# A nanobody against a SnoaL-like protein, change by change

The surface we are looking at is a patch of helices, rich in phenylalanine and dotted with charged side chains, with a short loop and a stretch of strand alongside. It belongs to a SnoaL-like domain-containing protein from Nitrososphaerota, and our binder is a nanobody of 113 residues. All the structures and outcomes here are computed; none is measured.

The target sequence: MNQNIELVKKFYSLFGKQDRAFLELCDDNIEWTVMKNMPNGGTHTGKKAVFDGYFPKLFAKFAEFHVITDEFITADNRVIVFGTYKITSKSKKKFDAPFVHIYTIQDSKIAKFRQYSDTKEIQNAID

The starting nanobody: DVQLVESGGGLVQPGGSLRLSCAASESGIGIFYLAWYRQGPGEQRELVAVISFDGGANYADSVKGRFTISRDNAKNMVYLLMSNLRPEDTAVYYCNRINGRPWGQGTQVTVSS

In silico complex, binder last:
């Protein structure tokens, strides 16, 4: 069984439950790159920039923002995840945006994250 | 199962201030993202402010500069300090985790002259 897939699945589970143990799965200098057209898009470095900076700004734009994973693929020290963001806008409209997440694992920690998604759909959900 | 109980609402004149409190049950210790929401008359519930366990906060545009979210992890409390209140801030205010269910009863804030 690929240990890197299990680590990434554990990250999604802990983050979804909002269990702060997810921080222990991340490198202290984690690089979190989201597409430039995401709210506060670009690269955020370090756990605080990511989890105390980027995510609160993201959550404040929507009523709900759910990450639904579908498929996990491994390539060397990377895990590629396909899924769908299920977004509820502040006006309660529903939007689905496909994503690909790419995790780079080093020393049994998430060292890098990169996101690709339909940012037009995501921006249309900001109202 | 986490229980969150809101308090501190009341009637206040425009320009006034209130501090709302949210007490989390023992099972709510350590929830990473906690938030205040509100629902005005005939409106949908909206997020007002969010705070991480380590104090990273963000606000809805309608309340930026007027509202402050804070948390005391040792007491398992989340607060919303509301300043310069306007009639548009009239709503039932709720505390919950991001994407969380169920909702508590909330606390009513009424801003009226």
């Amino acid at each position: 069984m690929n240990q890197n897939i299990e680590l990434v699945k554990k990250f999604y589970s802990l983050f979804g439950k909002q269990d702060r143990a997810f921080l222990e799965l991340c490198d202290d200098n984690i690089e979190w790159t989201v597409m430039k057209n995401m709210p506060n898009g670009g690269t955020h470095t370090g756990k605080k920039a990511v989890f105390d900076g980027y995510f609160p700004k993201l959550f404040a734009k929507f009523a709900e923002f759910h990450v639904i994973t579908d498929e996990f693929i491994t390539a060397d020290n990377r895990v590629i995840v396909f899924g769908t963001y299920k977004i509820t806008s502040k006006s309660k409209k529903k939007f689905d945006a496909p994503f690909v997440h790419i995790y780079t694992i080093q020393d049994s920690k998430i060292a890098k994250f990169r996101q690709y998604s339909d940012t037009k759909e995501i921006q249309n959900a900001i109202d | 199962d986490v229980q969150l109980v809101e308090s501190g609402g009341g009637l206040v004149q425009p320009g006034g201030s209130l501090r709302l409190s949210c007490a989390a049950s023992e099972s709510g210790i350590g929830i990473f993202y906690l938030a205040w929401y509100r629902q005005g008359p005939g409106e949908q519930r909206e997020l007002v402010a969010v705070i991480s366990f380590d104090g990273g906060a963000n606000y809805a545009d309608s309340v930026k500069g007027r509202f402050t979210i804070s948390r005391d992890n040792a007491k398992n409390m989340v607060y919303l300090l509301m300043s310069n209140l306007r009639p548009e801030d009239t709503a039932v205010y709720y505390c919950n985790r991001i994407n969380g269910r169920p909702w508590g009863q909330g606390t009513q804030v009424t801003v009226s002259s």

Numbering runs sequentially along each chain, not by an antibody scheme. The binder's CDR1 lies against the target's Q18 and nearby phenylalanines, CDR2 faces its D52 and P56, and CDR3 reaches its F59 through H66. Each step modifies the running best, initially this starting design, and is compared with it.

## F32→I/S52→Q/F53→Y/I98→V

In CDR1, F32 rests on the target's Q18, R20, F22, L23 and F51. In CDR2, S52 hydrogen-bonds to target D52 and F53 meets target R20, while CDR3's I98 lies on target F59.

The modelled interaction gets much weaker. I32 retains only the target's Q18 and F22, Q52 bonds to target D52's backbone, and the binder's framework loses target K92. Y53 and V98 keep their partners. Poorer packing may contribute, but no change is isolated.

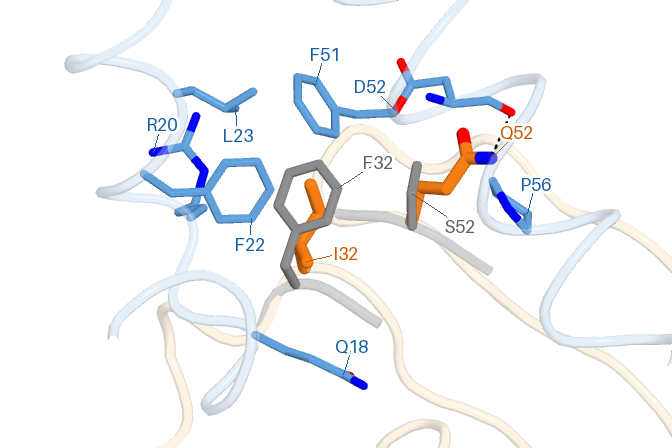
F32→I and S52→Q, with old side chains in gray, new ones in orange and target residues, including Q18, F22 and D52, in blue. The close-ups each come from a single predicted structure, whose polar contacts are dashed; some don't hold up in repeat predictions, and the text doesn't count them.

## Y33→H/G56→I/Y59→F/R97→E

CDR1's Y33 sits among the target's F15, Q18, F51, F55, P56 and F59, hydrogen-bonding to target F51's backbone. The binder's G56, Y59 and R97 only graze the target.

Here the modelled interaction becomes far weaker, and no reliable pose emerges. Putting a smaller, more polar ring among the phenylalanines is a plausible cause, though the other changes could matter.

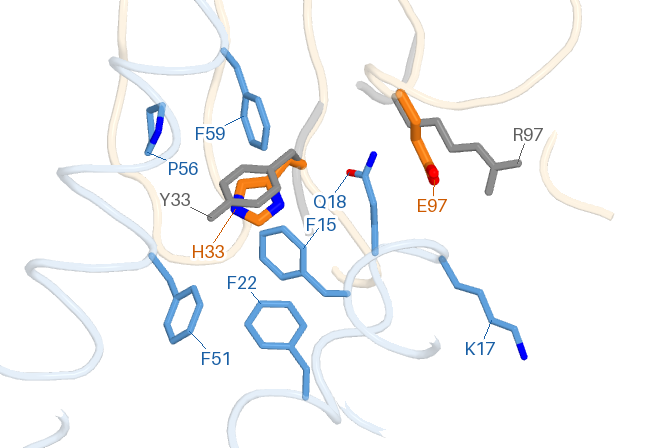
Y33→H and R97→E, overlaid on the earlier pose near target F15, K17, Q18 and F51.

## D54→Y

CDR2's D54 sits close to the target's D52, acid beside acid.

With tyrosine, the modelled interaction gets weaker. The charge conflict is gone and the ring touches target L23, so the contacts don't explain the decline. Perhaps this loop position accommodates bulk poorly.

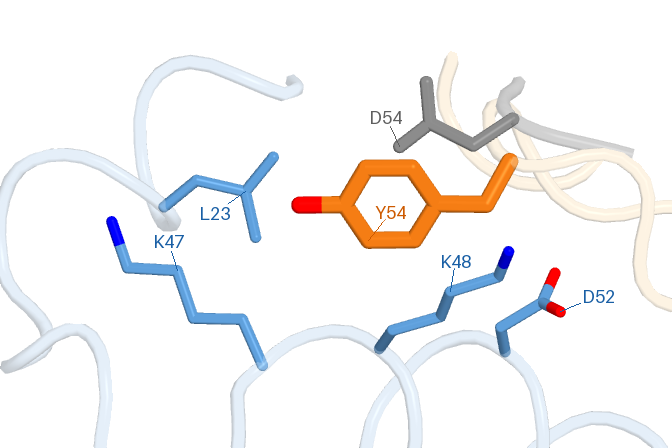
D54→Y beside target L23, K48 and D52.

## N99→Y

In CDR3, N99 hydrogen-bonds to the backbone of the target's F65 and leans on its H66.

The result is a much weaker modelled interaction. With no trustworthy pose, there are no new contacts to tell us why.

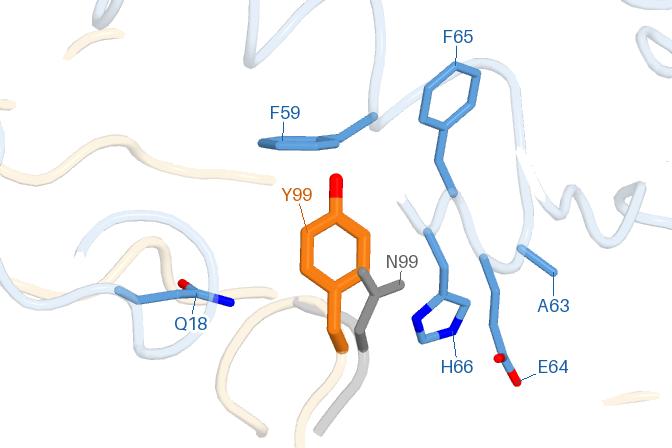
N99→Y, overlaid on the earlier pose near target F59, F65 and H66.

## F32→H/Y33→I/N58→L/N99→S

The binder's F32 and Y33 cover the target's aromatic patch. N58, in CDR2, lies on target P56, K57 and A60, and N99 holds target F65's backbone.

The modelled interaction weakens sharply, leaving the nanobody's placement uncertain. Losing both large CDR1 rings probably costs packing, but we cannot separate that from the rest.

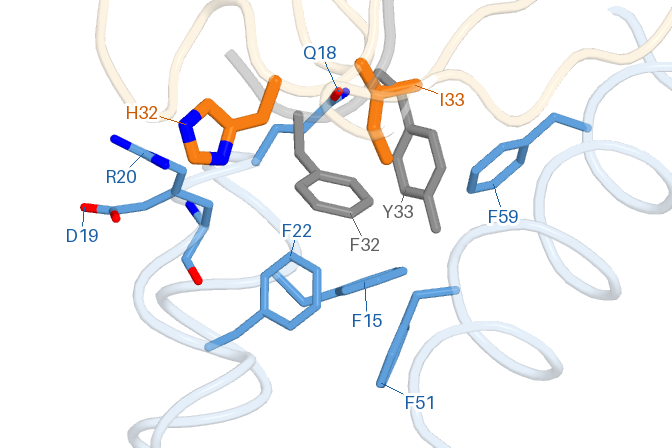
Y33→I and F32→H, overlaid on the earlier pose near target F15, F22 and F51.

## F32→Y/D54→E/N58→D/I98→L

These changes are chemically modest. Binder F32 lies by target F22 and F51, D54 by target D52, N58 on target P56, and I98 on target F59.

The modelled interaction stays about the same, so we keep the starting design. Y32's hydroxyl adds a hydrogen bond to target D52, E54 touches that same acid, and D58 and L98 preserve their contacts. Any gain may be offset by the extra negative charge.

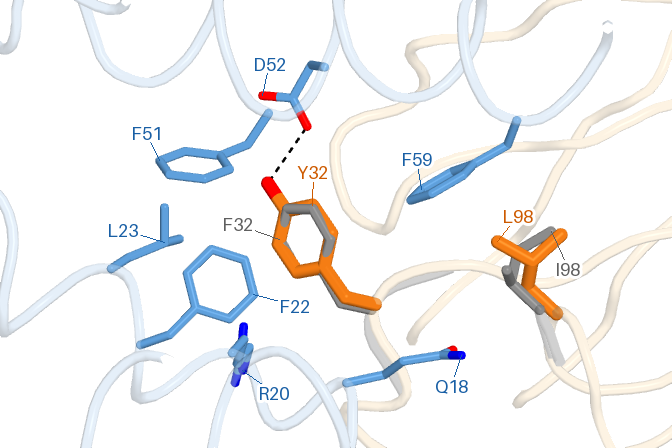
F32→Y and I98→L with target Q18, F22, D52 and F59.

## F53→Q/A57→V/Y59→M/R97→N

Binder F53 lies against target R20, while A57 and Y59 in CDR2 and R97 in CDR3 merely brush the surface.

This time the modelled interaction is weaker. Q53 still meets target R20, and binder D54 gains a salt bridge to it. But V57 and M59 make no lasting contact, binder F32 leaves target F51, and the framework leaves target K92. An aromatic ring may suit arginine's flat, charged end better than glutamine does, though that change is not tested alone.

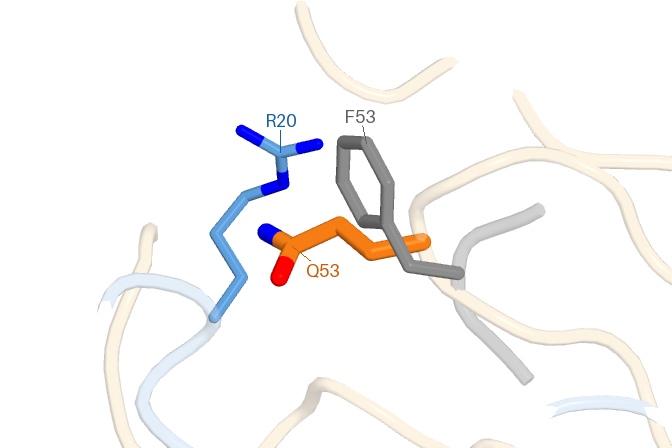
F53→Q next to target R20.

## G30→R/F32→W/Y33→W/V50→I

CDR1's G30 skims target Q18 and R20, F32 and Y33 fill the aromatic patch, and CDR2's V50 rests on target P56.

We see essentially no change in the modelled interaction, and the running best stands. W33 keeps the bond to target F51's backbone and most of the aromatic packing. W32 loses target F51, I50 stays on target P56, and R30 brings a positive charge near target R20. The patch apparently tolerates larger rings.

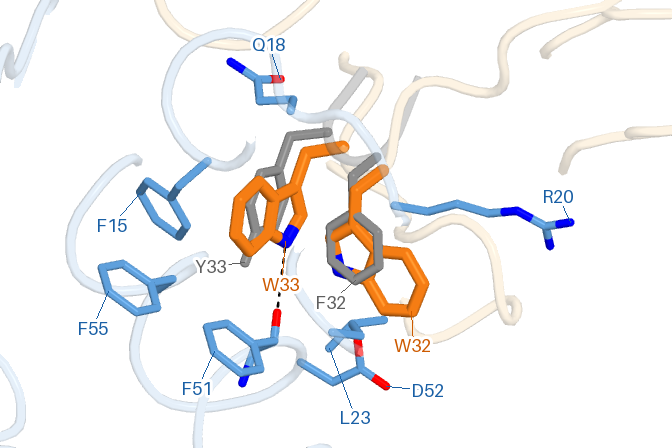
Y33→W and F32→W among target F15, R20, F51 and F55.

## F32→V

Binder F32 has a backbone hydrogen bond with target Q18, and its ring extends to target L23 and F51.

The modelled interaction holds roughly steady, and the change is not kept. V32 loses that bond and that reach but still touches the target's Q18, R20 and F22, while binder I31 now meets target Q18. So the ring seems dispensable, and its loss alone is unlikely to explain the first step.

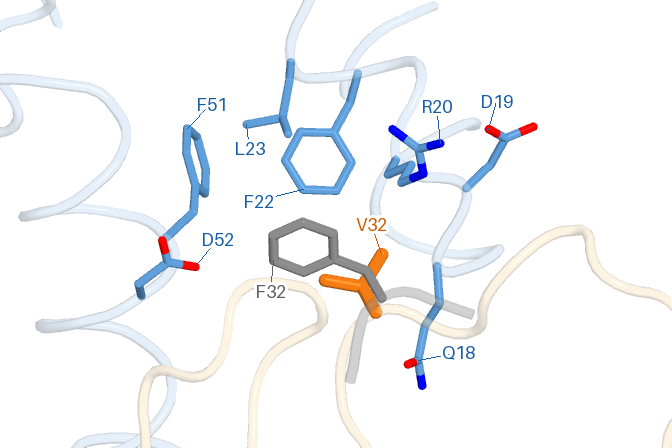
F32→V with target Q18, R20, F22 and F51.

## D54→G

We return to the binder's D54, facing the like charge of target D52.

The modelled interaction gets stronger, and this design becomes the running best. G54 makes only glancing contact with target K48 and D52. Tyrosine also removed the charge yet did worse, so the benefit probably comes from removing it without adding bulk, or from glycine's backbone freedom.

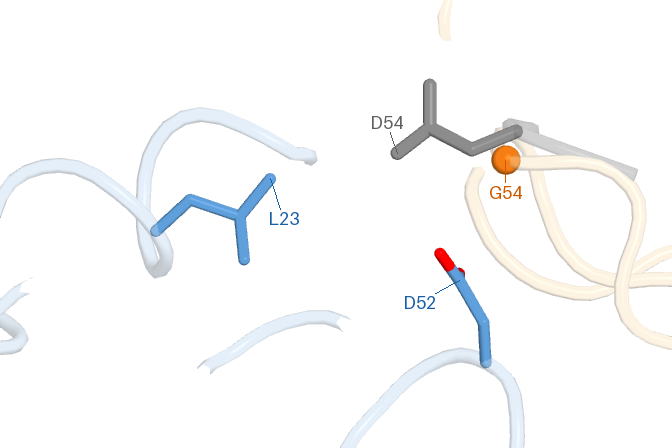
D54→G near target L23 and D52.

## N99→Y

With G54 in place, tyrosine again replaces the binder asparagine that touches target F65 and H66.

Now the modelled interaction is about unchanged, so N99 stays. Y99 bonds to target F59's backbone and spreads over the target's F59, A63, E64, F65 and H66. The contacts don't reveal why it fared so differently before, but a change's outcome can evidently depend on its background.

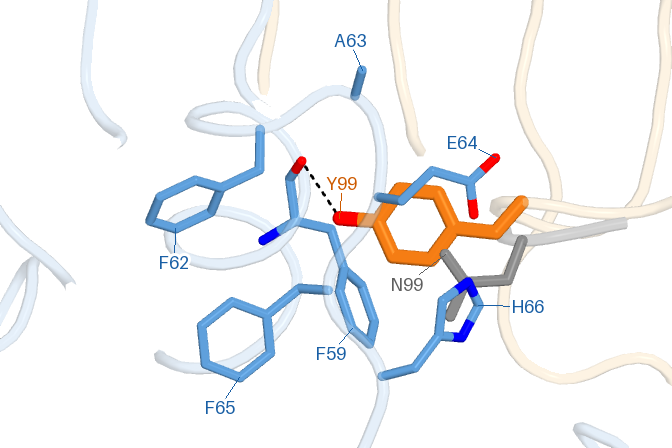
N99→Y along target F59 and A63 through H66.

## L34→M/F53→Y/N99→D/R101→N

CDR1's L34 makes no regular contact, and F53 meets target R20. In CDR3, N99 bonds to target F65's backbone and R101 forms a salt bridge with target E64.

The modelled interaction comes out far weaker, without a dependable pose. Removing a positive charge and adding a negative one near target E64 could be responsible, though neither is isolated.

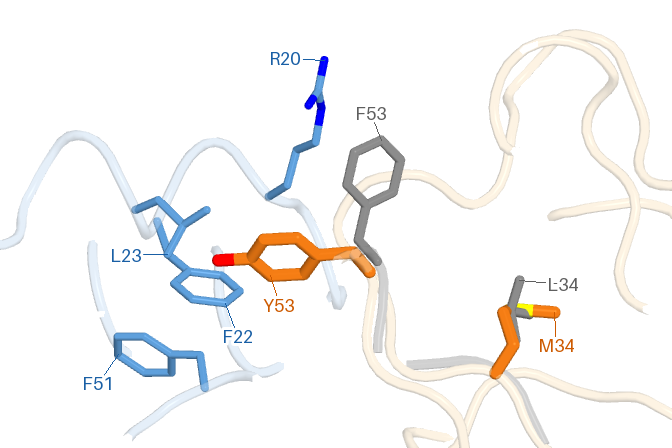
F53→Y and L34→M, overlaid on the earlier pose near target R20, F22 and L23.

## I29→F/F53→Y/G54→D/I98→Y

CDR1's I29 has no regular partner. Binder F53 touches target R20, G54 sits near target D52, and I98 lies on target F59.

Together these make the modelled interaction much weaker, and no convincing pose is found. Restoring the acid presumably revives the repulsion, and Y98 may crowd its site.

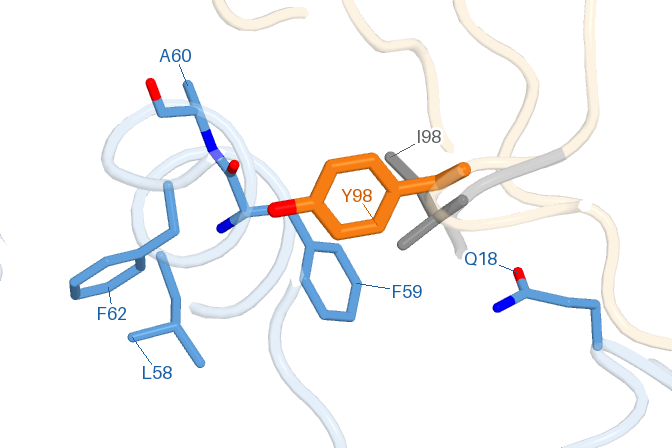
I98→Y, overlaid on the earlier pose near target Q18, F59 and F62.

## G30→N

Binder G30 lies at the rim, just grazing target Q18 and R20.

Asparagine leaves the modelled interaction much as it was, and we keep glycine. N30 does hydrogen-bond to target R20, but an exposed bond competes with water and may be worth little.

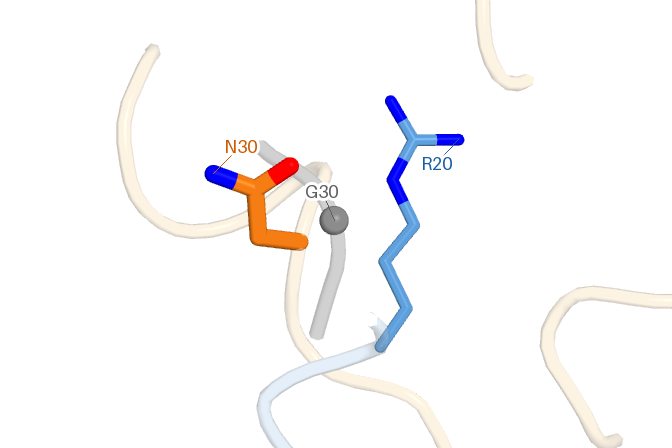
G30→N beside target R20.

## S52→D/Y59→W/R97→K/I98→F

Binder S52 hydrogen-bonds to target D52, and I98 rests on target F59. The binder's Y59 and R97 are peripheral.

The modelled interaction gets far weaker. The binder's new D52 faces the target's own D52, trading a hydrogen bond for likely repulsion. W59 and K97 remain peripheral. F98 extends to target E64 and F65, but binder Y33 loses its packing on target F51. Either the charge or the bulk could be to blame.

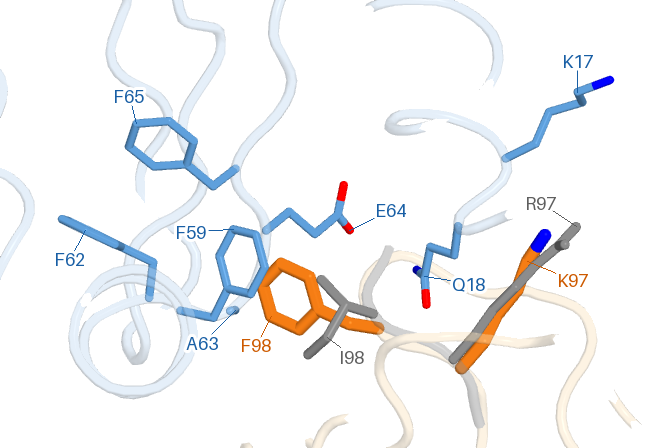
I98→F and R97→K with target K17, Q18, F59 and F65.

## I29→S/F32→Y/N58→A/N99→Y

Binder I29 lacks a steady partner, F32 covers target F22 and F51, N58 touches target P56, K57 and A60, and N99 meets target F65 and H66.

We get a stronger modelled interaction, and all four changes join the running best. Y32 keeps its packing and bonds to target D52, while Y99 covers target F59 and the adjoining strand. A58 gives up target A60, S29 stays clear, and G54's backbone bonds to target K48. Both tyrosines appeared earlier without a gain, so the credit belongs to the combination.

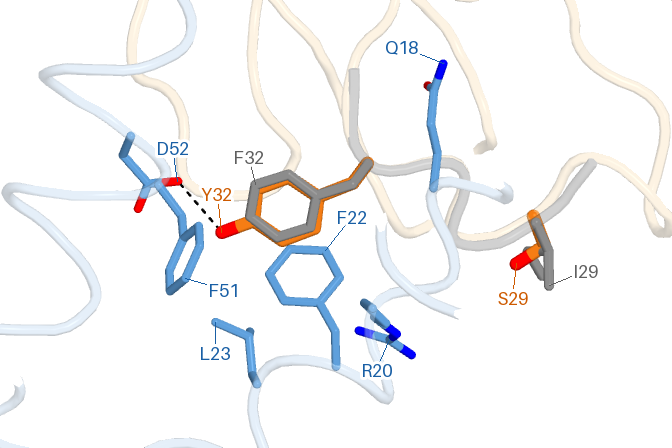
F32→Y and I29→S with target Q18, F22, F51 and D52.

## Y33→E

Binder Y33 nestles among the target's F15, F51, F55 and F59, hydrogen-bonding to target F51's backbone.

Glutamate makes the modelled interaction much weaker, and no credible pose remains. This lone change suggests that the hydrophobic pocket needs filling and accepts a charge poorly.

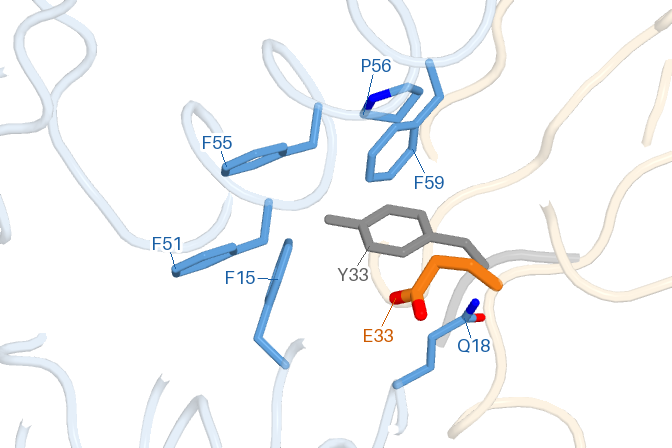
Y33→E, overlaid on the earlier pose among target F15, F51, F55 and F59.

## What this target wants

The best design carries I29→S/F32→Y/D54→G/N58→A/N99→Y. Its predicted interaction is far stronger than the starting design's, with a confidently modelled interface.

Its sequence: DVQLVESGGGLVQPGGSLRLSCAASESGSGIYYLAWYRQGPGEQRELVAVISFGGGAAYADSVKGRFTISRDNAKNMVYLLMSNLRPEDTAVYYCNRIYGRPWGQGTQVTVSS

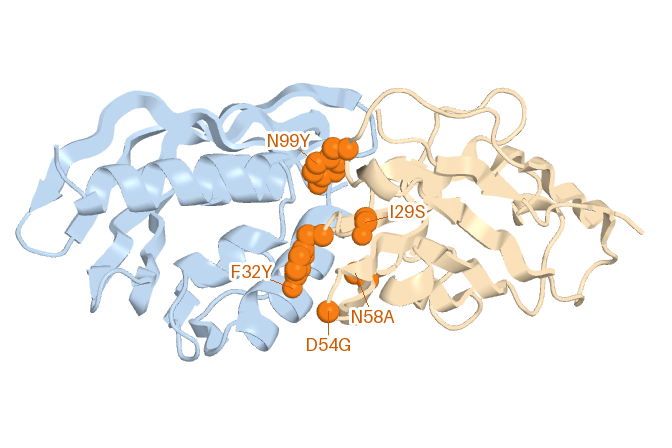
The final complex, with the target pale blue, the binder pale orange and the changed side chains as orange spheres.

The predictions favor a large aromatic at binder position 33, in the target's phenylalanine pocket. Tyrosine serves and tryptophan appears tolerated, while every design with histidine, isoleucine or glutamate there loses its pose. Position 32 is more forgiving, with tyrosine offering both packing and a bond to target D52.

Around that target acid, they favor serine at binder position 52 and glycine at 54. Phenylalanine at 53 accompanies target R20, a medium aliphatic side chain at 98 suits target F59, and tyrosine at 99 can cover the strand, depending on its background.

The predictions argue against charge at 33, acids facing target D52, bulk at 54 and, less certainly, aromatics at 98. An extra hydrogen bond at the rim brings no clear predicted gain.